# Mutating an antibody against a DUF2188 domain-containing protein

The target is a DUF2188 domain-containing protein from Bacillaceae: MSRMIVTVKRGKKWANILDGNYRSSSTHLTQQDAIEVAKNRAQQKGYEHVIYRKDGTIREVNKYLPLTIQK

The starting antibody Fv, with heavy (HC) and light (LC) chains each numbered sequentially: VH: EVQLVQSGAEVKKPGESLKISCKGSGYSFTDYYIGWVRQMPGKGLEWMGVIYLDDSETRYSPSFQGQVTISADKSISTAYLQWSSLKASDTAMYYCAREGSEDEESSGYGDTLVWGKGTTVTVSS VL: QSVLTQPPSASGTPGQRVTISCSGSSSNIEYINIYWYQQLPGTAPKLFIYRNDNRPSGVPDRFSGSKSGTSASLAISGLRSEDEADYYCAAIDVATVTRVFGTGTKVTVL

Predicted starting complex, target first:
């Protein structure tokens, strides 16, 4: 199964959380900045990217596959 | 070999303090997390909280926030779970568990999880 | 929505397939990674499934995890007497970034 990165509100900031980690991978002042960072990582690694609204509902789910795996 | 060695069984009275330990060996202690899990007699598993061993940051389940203290002494590779005043309802088995962070290069999450054998705590008059 | 609900018990005879469900209080369980633990009597829990359907090394392939819609499932094919244990699902509560265990299922081999 593909791995998952989650963008969620944490206090006054937005956090990107990889899978079962308790600690965030990165934190940002705005949702848009957090989304951009997580999207870039998800596109590179083929992660699923789940974006939450500040009220805890899901805003968006994006599935990425590495379009070309050239090693 | 990677091991978590937990301190021995405790028999205590209400109102007493207690600090139980979980010593990690066979690995780089500060590269991992230590979580604590309670299991009351005949009941299910309850996640209590976790300590990140690089900077000692803690997170608690809302049910346990303010009820216990999680700490560590990195110089002896040991994590602790501590009560300032025990209650009879604290009678339970307490497990520690080591978890690794699932970074972008990790593919073996299941192999990084290690459980201690548990510490029985009995609190009675 | 920090509750993962499991049936309190399940049973089967040797060789049968037993399935244990795990459901959250919301319809978004599809986007939550589910873990499964086996706990034999008197022992610490052991991880059997991580990230919904992955088995750690040493776990028999007759154990499988899946998710469908609003629930996750652990299936035990070819039930054996040594599978008699308690089984717990677990997940991370996204709002608190904390781990939550399911209510537990006792599997009995008849």
């Amino acid at each position: 199964m593909s791995r998952m990165i989650v963008t969620v509100k944490r206090g006054k900031k937005w956090a990107n959380i990889l899978d079962g980690n308790y600690r965030s991978s990165s934190t940002h002042l705005t949702q848009q900045d957090a989304i951009e960072v997580a999207k870039n990582r998800a596109q590179q690694k083929g992660y699923e990217h789940v974006i939450y609204r500040k009220d805890g509902t899901i805003r968006e789910v994006n599935k990425y596959l590495p379009l070309t795996i050239q090693k | 070999e990677v091991q978590l060695v937990q301190s021995g069984a405790e028999v205590k009275k209400p109102g007493e303090s207690l600090k139980i330990s979980c010593k990690g060996s066979g690995y780089s202690f500060t590269d991992y997390y230590i979580g604590w899990v309670r299991q009351m007699p005949g009941k299910g598993l309850e996640w209590m909280g976790v300590i990140y061993l690089d900077d000692s940051e803690t997170r608690y389940s809302p049910s346990f926030q303010g009820q216990v203290t999680i700490s560590a002494d990195k110089s002896i590779s040991t994590a602790y779970l501590q009560w300032s005043s025990l209650k009879a309802s604290d009678t339970a088995m307490y497990y520690c568990a080591r978890e690794g962070s699932e970074d972008e290069e990790s593919s073996g999450y299941g192999d990084t999880l290690v459980w201690g054998k548990g510490t029985t705590v009995t609190v009675s008059s | 929505q920090s509750v993962l609900t499991q049936p309190p018990s399940a049973s089967g005879t040797p060789g049968q397939r037993v399935t244990i469900s795990c459901s959250g209080s919301s319809s978004n369980i599809e986007y939550i990674n589910i873990y499964w633990y086996q706990q034999l009597p008197g022992t610490a829990p052991k991880l059997f499934i991580y990230r919904n359907d992955n088995r750690p090394s040493g776990v028999p392939d007759r154990f499988s995890g899946s998710k469908s819609g609003t629930s996750a499932s652990l299936a035990i094919s070819g039930l054996r007497s040594e599978d008699e244990a308690d089984y717990y699902c677990a997940a991370i509560d996204v709002a608190t970034v904390t781990r939550v265990f399911g209510t537990g299922t006792k599997v009995t081999v008849l």

All structures and changes in binding described here are computed predictions, not measurements.

Step 1. The mutations are glutamate in place of HC Asp103 (CDR-H3), threonine in place of LC Asn28 (CDR-L1) and proline in place of LC Thr98 (CDR-L3). Asp103 hydrogen-bonds through its backbone to target Arg3, Asn28 grazes target Ile58, and Thr98 has no steady partner. The variant ranks about the same and is not kept. Pro98 meets target Tyr22, but Glu103 loses the Arg3 bond, so gains and losses may cancel.

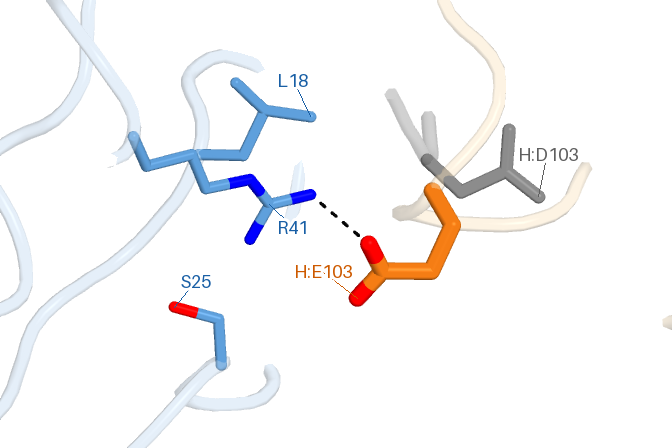
Glutamate in place of HC Asp103 near target Leu18, Ser25 and Arg41, with the old side chain gray, the new orange and the target's residues blue. Each close-up shows one of several predicted models, with close polar atoms joined by dashes; some don't hold up in repeat predictions, and the text doesn't count them.

Step 2. Serine goes in place of LC Arg51 (CDR-L2), with glutamate in place of LC Ile92 and tyrosine in place of LC Arg99 (both CDR-L3). Arg51 lies against target Arg3 and Asp19, Ile92 covers target Gly20, and Arg99 hydrogen-bonds to target Tyr22. This design is predicted to bind worse. No reliable complex emerges, though placing a carboxylate near target Asp19 could be one cost.

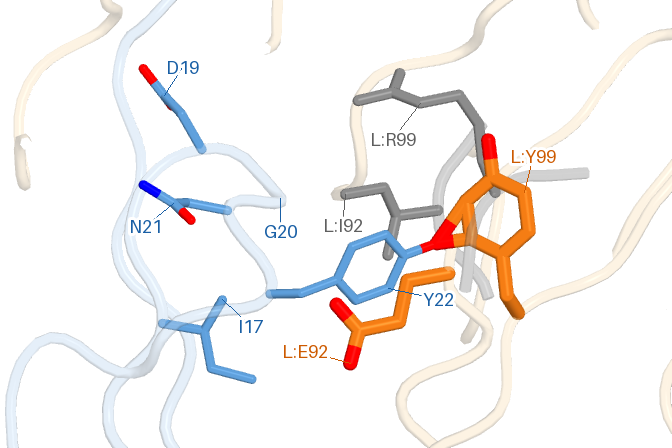
LC Glu92 and Tyr99 in place of isoleucine and arginine, near target Asp19, Gly20 and Tyr22.

Step 3. This step puts tryptophan in place of HC Asp54 (CDR-H2), lysine in place of LC Arg51 and methionine in place of LC Val94 (CDR-L3). Asp54 forms a salt bridge with target Arg23, Arg51 touches target Arg3 and Asp19, and Val94 rests on target Val8 and Tyr52. A weaker binder is expected. Its placement is uncertain, so contacts cannot explain the result.

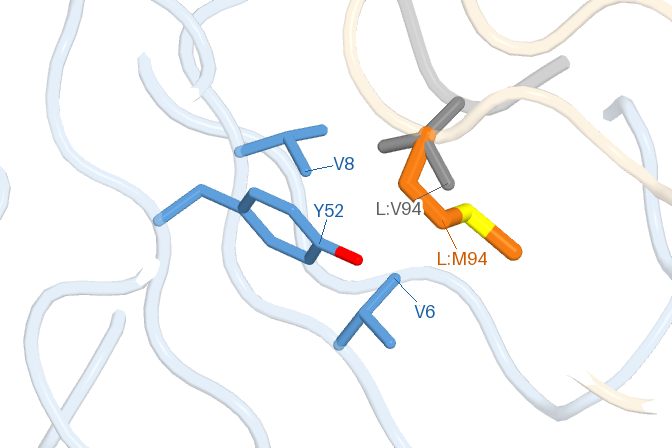
Methionine in place of LC Val94, near target Val6, Val8 and Tyr52.

Step 4. The HC receives tryptophan in place of Tyr33 (CDR-H1), asparagine in place of Asp54 and tyrosine in place of Arg59 (CDR-H2). Tyr33 touches target Tyr22, Asp54 pairs with target Arg23, and Arg59 sits near the like-charged target Arg10. The variant ranks better and becomes the current lead. Trp33 spans Tyr22 and Arg23, while Asn54 and Tyr59 make no lasting contact. The broader ring may help, and the Asp54 salt bridge appears dispensable.

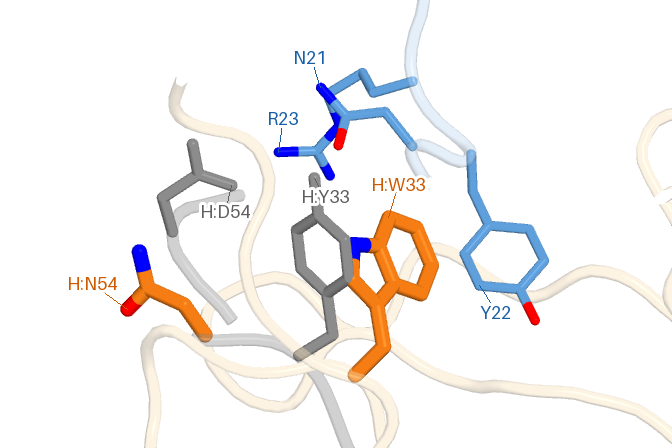
HC Trp33 and Asn54 in place of tyrosine and aspartate, near target Asn21, Tyr22 and Arg23.

Step 5. Leucine comes in place of HC Glu99 (CDR-H3), glutamine in place of LC Tyr31 (CDR-L1) and leucine in place of LC Val94. Glu99 hydrogen-bonds to target Tyr22, Tyr31 covers target Val50, Ile58 and Val61, and Val94 brushes target Val6 and Val8. The design is predicted to bind much worse, and no dependable arrangement is found. Leucine cannot supply Glu99's side-chain hydrogen bond, which is one plausible cause.

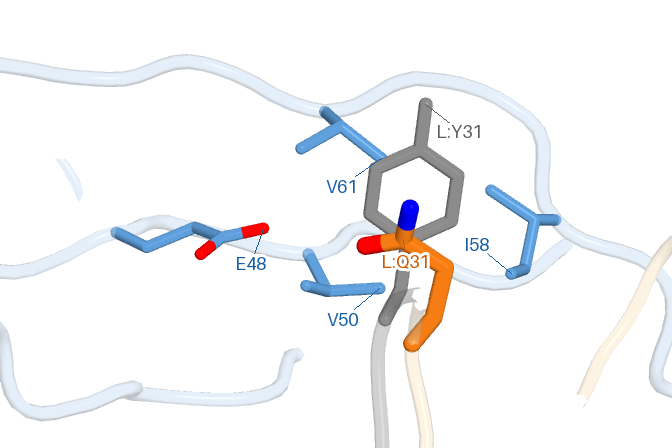
Glutamine in place of LC Tyr31, near target Glu48, Val50, Ile58 and Val61.

Step 6. The HC takes valine in place of Asn54, arginine in place of Tyr59 and aspartate in place of Ser101 (CDR-H3). None of the outgoing residues touches the target steadily. The result is expected to be a stronger binder and is now the current lead. Asp101 lies against target Asn21, and both it and the restored Arg59 hydrogen-bond to the backbone of target Tyr22. These bonds may outweigh Arg59's repulsion from target Arg10.

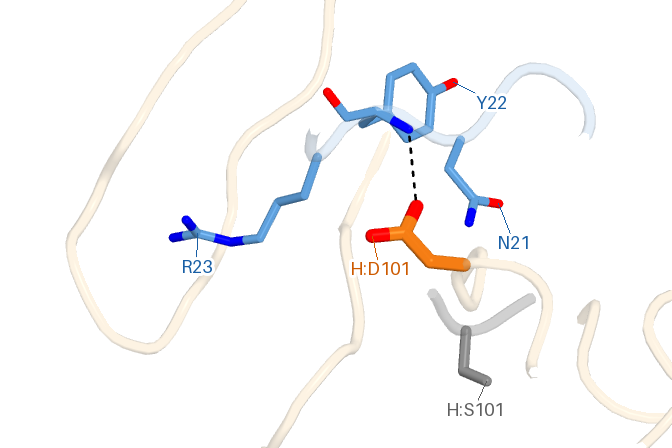
Aspartate in place of HC Ser101, near target Asn21, Tyr22 and Arg23.

Step 7. Here the mutations are tyrosine in place of HC Trp33, lysine in place of LC Asn28 and isoleucine in place of LC Val97 (CDR-L3). Trp33 contacts target Tyr22 and Arg23, Asn28 target Ile58, and Val97 target Tyr22. The ranking is essentially unchanged, and the current lead stays. Tyr33 keeps both partners, suggesting that either ring can serve. Ile97 adds target Ile17, while Lys28 only skims target Gly56.

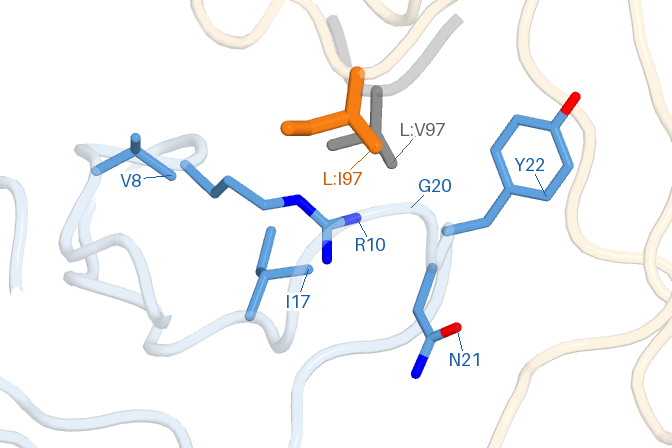
Isoleucine in place of LC Val97, near target Arg10, Ile17 and Tyr22.

Step 8. Glutamate goes in place of HC Asp103, leucine in place of HC Glu105 (CDR-H3) and proline in place of LC Val94. Asp103 bonds through its backbone to target Arg3, Glu105 pairs with target Lys45, and Val94 touches target Val8 and Tyr52. The variant ranks worse. The Arg3 bond and Lys45 salt bridge disappear, and Pro94 keeps only Tyr52. As Glu103 was tolerated in step 1, the other mutations are likelier causes.

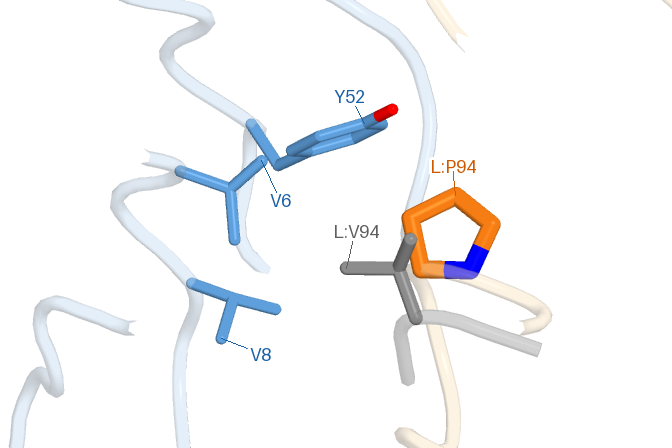
Proline in place of LC Val94, near target Val6, Val8 and Tyr52.

Step 9. This step brings methionine in place of HC Glu99, isoleucine in place of HC Asp101 and phenylalanine in place of LC Asn28. Both acids hydrogen-bond to target Tyr22, and Asn28 touches target Ile58. A far weaker binder is expected, with no trustworthy model of the complex. Hydrophobic side chains probably leave the polar groups of this target loop without partners.

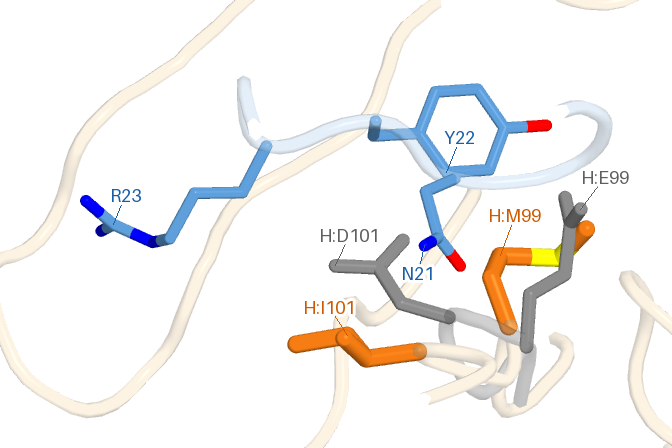
HC Ile101 and Met99 in place of aspartate and glutamate, near target Asn21, Tyr22 and Arg23.

Step 10. Arginine stands in place of HC Glu99, tyrosine in place of LC Asp53 (CDR-L2) and methionine in place of LC Arg99. Glu99 and Arg99 both hydrogen-bond to target Tyr22, and Asp53 to the backbone of target Met1. The design ranks far worse and cannot be placed reliably. As in steps 5 and 9, this suggests that HC Glu99 matters, although it never changes alone.

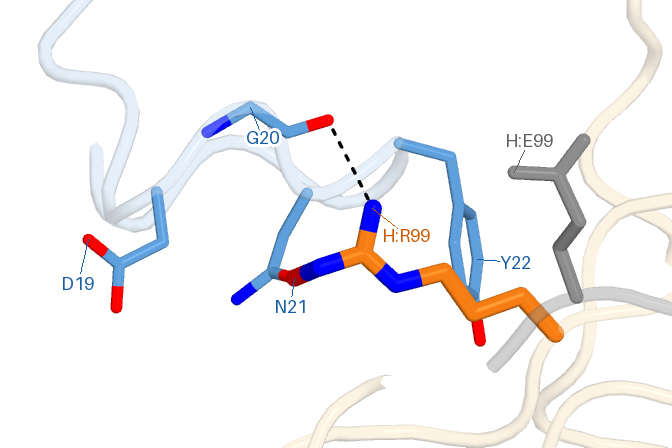
Arginine in place of HC Glu99, near target Asp19, Asn21 and Tyr22.

Step 11. The mutations are isoleucine in place of HC Tyr52 (CDR-H2), tyrosine in place of LC Glu30 (CDR-L1) and serine in place of LC Tyr31. Tyr52 leans on target Arg23, Glu30 grazes target Lys63, and Tyr31 covers target Val50, Ile58 and Val61. The variant is predicted to bind much worse. Ile52 still meets Arg23 and Tyr30 reaches Ile58. Ser31 keeps Val50 and hydrogen-bonds to target Tyr52, but may be too short to cover this hydrophobic patch.

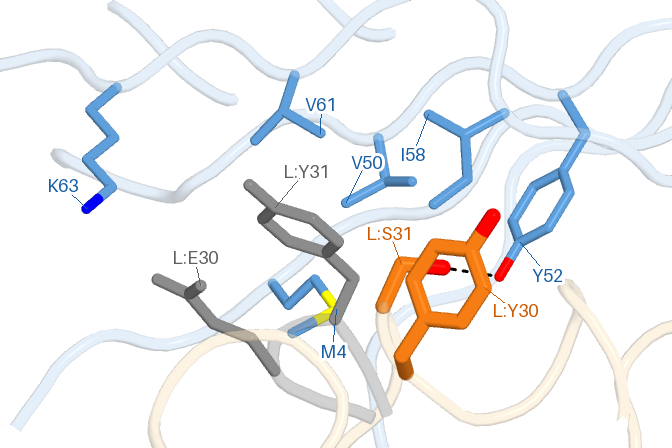
LC Ser31 and Tyr30 in place of tyrosine and glutamate, near target Val50, Tyr52, Ile58 and Val61.

Step 12. Tyrosine comes in place of HC Trp33, aspartate in place of HC Tyr52 and glutamate in place of LC Tyr31. Trp33 touches target Tyr22 and Arg23, Tyr52 also touches Arg23, and Tyr31 covers the hydrophobic patch. This design is predicted to bind better and becomes the current lead. Asp52 and HC Asp101 form salt bridges with Arg23, and Tyr33 hydrogen-bonds to its backbone, which together may explain the gain. Glu31 still reaches target Ile58 and Val61, though near the like-charged target Glu48.

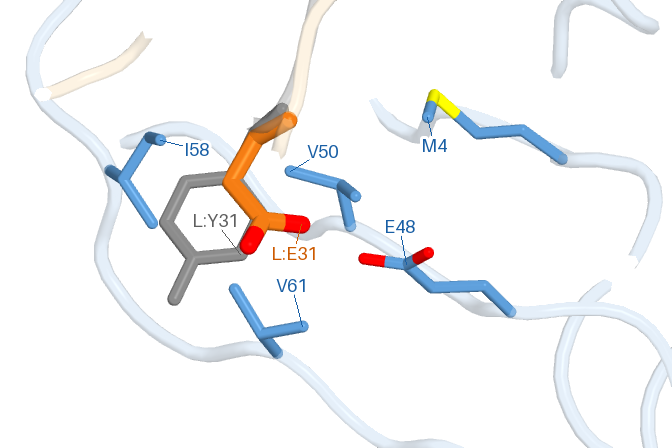
Glutamate in place of LC Tyr31, near target Glu48, Val50, Ile58 and Val61.

Step 13. The LC receives lysine in place of Asn28, isoleucine in place of Val97 and leucine in place of Thr98. Asn28 brushes target Ile58, Val97 touches target Arg10 and Tyr22, and Thr98 makes no steady contact. The variant ranks better and takes over as the current lead. Lys28 settles against Ile58, Ile97 adds target Ile17, and Leu98 grazes Tyr22. Fuller packing may help, but Lys28 and Ile97 brought no net gain in step 7, so Leu98 or the changed surroundings could matter.

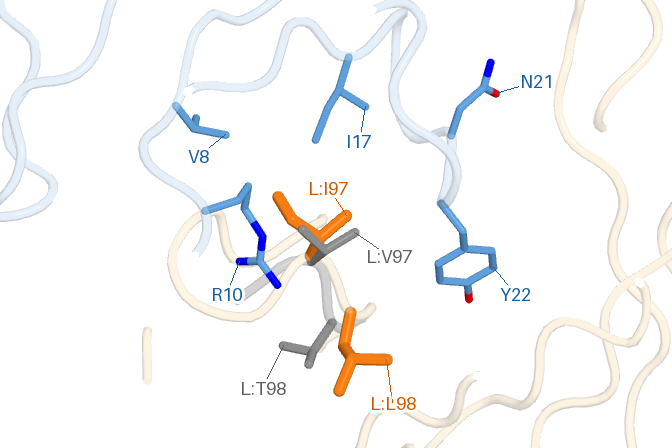
LC Ile97 and Leu98 in place of valine and threonine, near target Arg10, Ile17 and Tyr22.

Step 14. Leucine goes in place of HC Tyr33, isoleucine in place of LC Asn52 (CDR-L2) and methionine in place of LC Ile97. Tyr33 lies against target Tyr22 and hydrogen-bonds to target Arg23, Asn52 touches target Met1, and Ile97 contacts target Arg10, Ile17 and Tyr22. The result is expected to be a much weaker binder. Leu33 keeps only Tyr22, Met97 only Ile17, and Ile52 no steady partner. This general thinning of the interface is the likely cost.

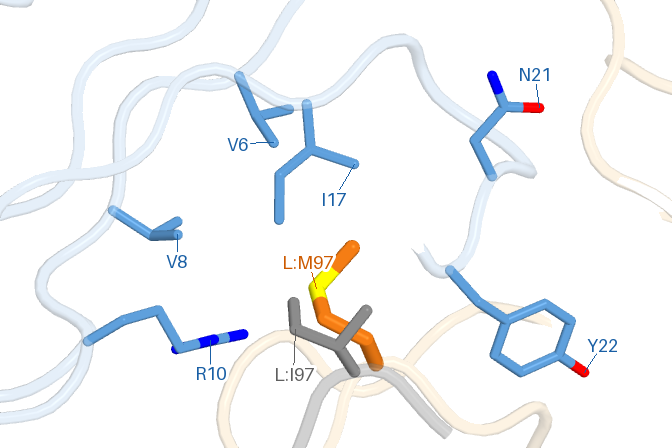
Methionine in place of LC Ile97, near target Arg10, Ile17 and Tyr22.

Step 15. This step puts glutamine in place of HC Glu102 (CDR-H3), threonine in place of LC Ile92 and leucine in place of LC Val94. Glu102 bonds through its backbone to target Asn21 and sits near the like-charged target Asp19. Ile92 covers target Gly20, and Val94 touches target Tyr52. The design ranks far worse. Gln102 removes the repulsion and Leu94 adds target Val6, but Thr92 leaves Gly20. HC Tyr33 and Asp101 also lose hydrogen bonds, so the fit around that target loop may be disturbed.

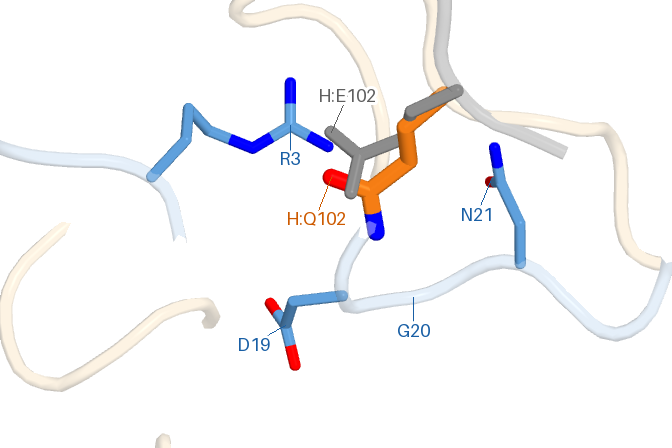
Glutamine in place of HC Glu102, near target Arg3, Asp19 and Asn21.

Step 16. The HC takes tyrosine in place of Asp52, serine in place of Asp101 and valine in place of Glu104 (CDR-H3). Asp52 pairs with target Arg23, Asp101 bonds to the backbone of target Tyr22 and Arg23, and Glu104 engages target Arg3, Arg41 and Tyr47. Binding is predicted to be much worse, and the complex is unresolved. Stripping these acids probably costs salt bridges and hydrogen bonds together.

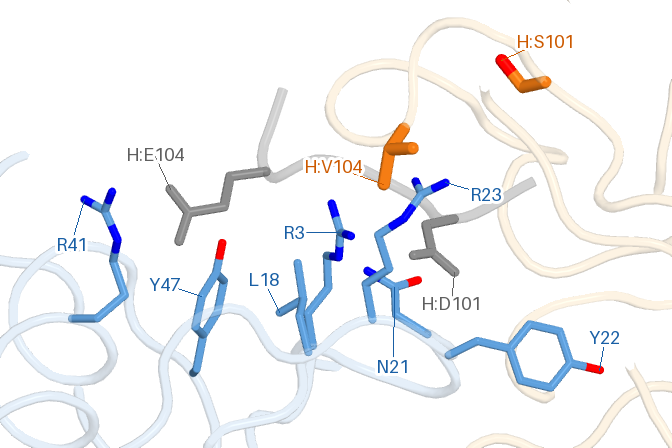
HC Val104 and Ser101 in place of glutamate and aspartate, laid onto the earlier design's pose near target Tyr22, Arg23, Arg41 and Tyr47.

Step 17. The HC receives proline in place of Val50 (CDR-H2), arginine in place of Glu102 and alanine in place of Asp103. Val50 touches target Tyr22, while Glu102 and Asp103 bond through their backbones to target Asn21 and Arg3, respectively. A far weaker binder is expected, again without a reliable structure. Proline may distort its strand, and Arg102 may be repelled by Arg3.

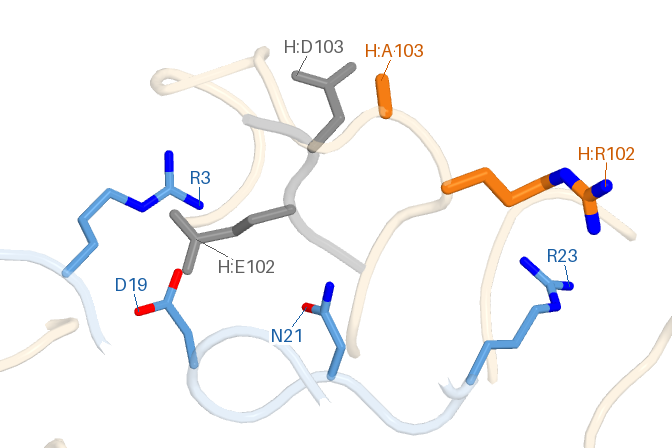
HC Arg102 and Ala103 in place of glutamate and aspartate, laid onto the earlier design's pose near target Arg3, Asp19 and Asn21.

The best design is that of step 13, which ranks far better than the start and has a confidently predicted interface. It differs by HC Asp52, Val54 and Asp101 and LC Lys28, Glu31, Ile97 and Leu98: VH: EVQLVQSGAEVKKPGESLKISCKGSGYSFTDYYIGWVRQMPGKGLEWMGVIDLVDSETRYSPSFQGQVTISADKSISTAYLQWSSLKASDTAMYYCAREGDEDEESSGYGDTLVWGKGTTVTVSS VL: QSVLTQPPSASGTPGQRVTISCSGSSSKIEEINIYWYQQLPGTAPKLFIYRNDNRPSGVPDRFSGSKSGTSASLAISGLRSEDEADYYCAAIDVATILRVFGTGTKVTVL

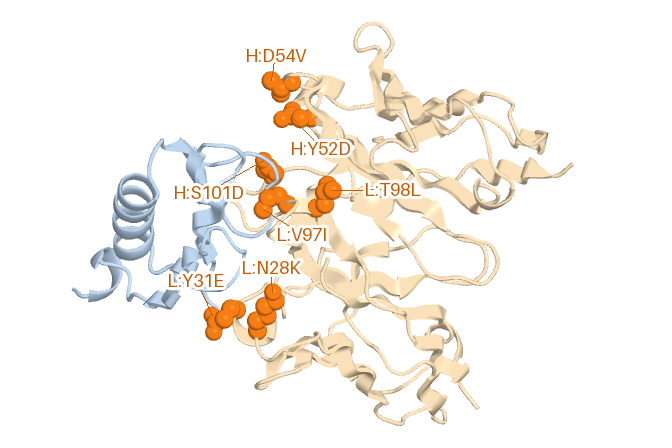
The final complex, with the target pale blue, the binder pale orange and side chains that differ from the start as orange spheres.

The predictions favor a binder that grips the target loop from Gly20 to Arg23, although grouped mutations leave each position's share uncertain. Target Tyr22 suits an aromatic ring at HC 33, small hydrophobic neighbors at HC Val50 and LC Ile97, and hydrogen bonds from HC Glu99 and LC Arg99. HC Arg59 and Asp101 hold the loop's backbone. Acids meet the target's arginines, with HC Asp52 facing Arg23 and HC Glu104 facing Arg41. At the edges, LC Ile92 covers target Gly20, LC Val94 meets target Tyr52, and LC Lys28 and Glu31 lie against target Ile58.

The predictions disfavor designs that replace HC Glu99, put hydrophobic residues in place of the CDR-H3 acids, lose the ring at HC 33, or alter LC Ile92 or Val94. Some like-charge neighbors appear tolerable, and removing one is no gain in a design that also loosens the hold on the central loop.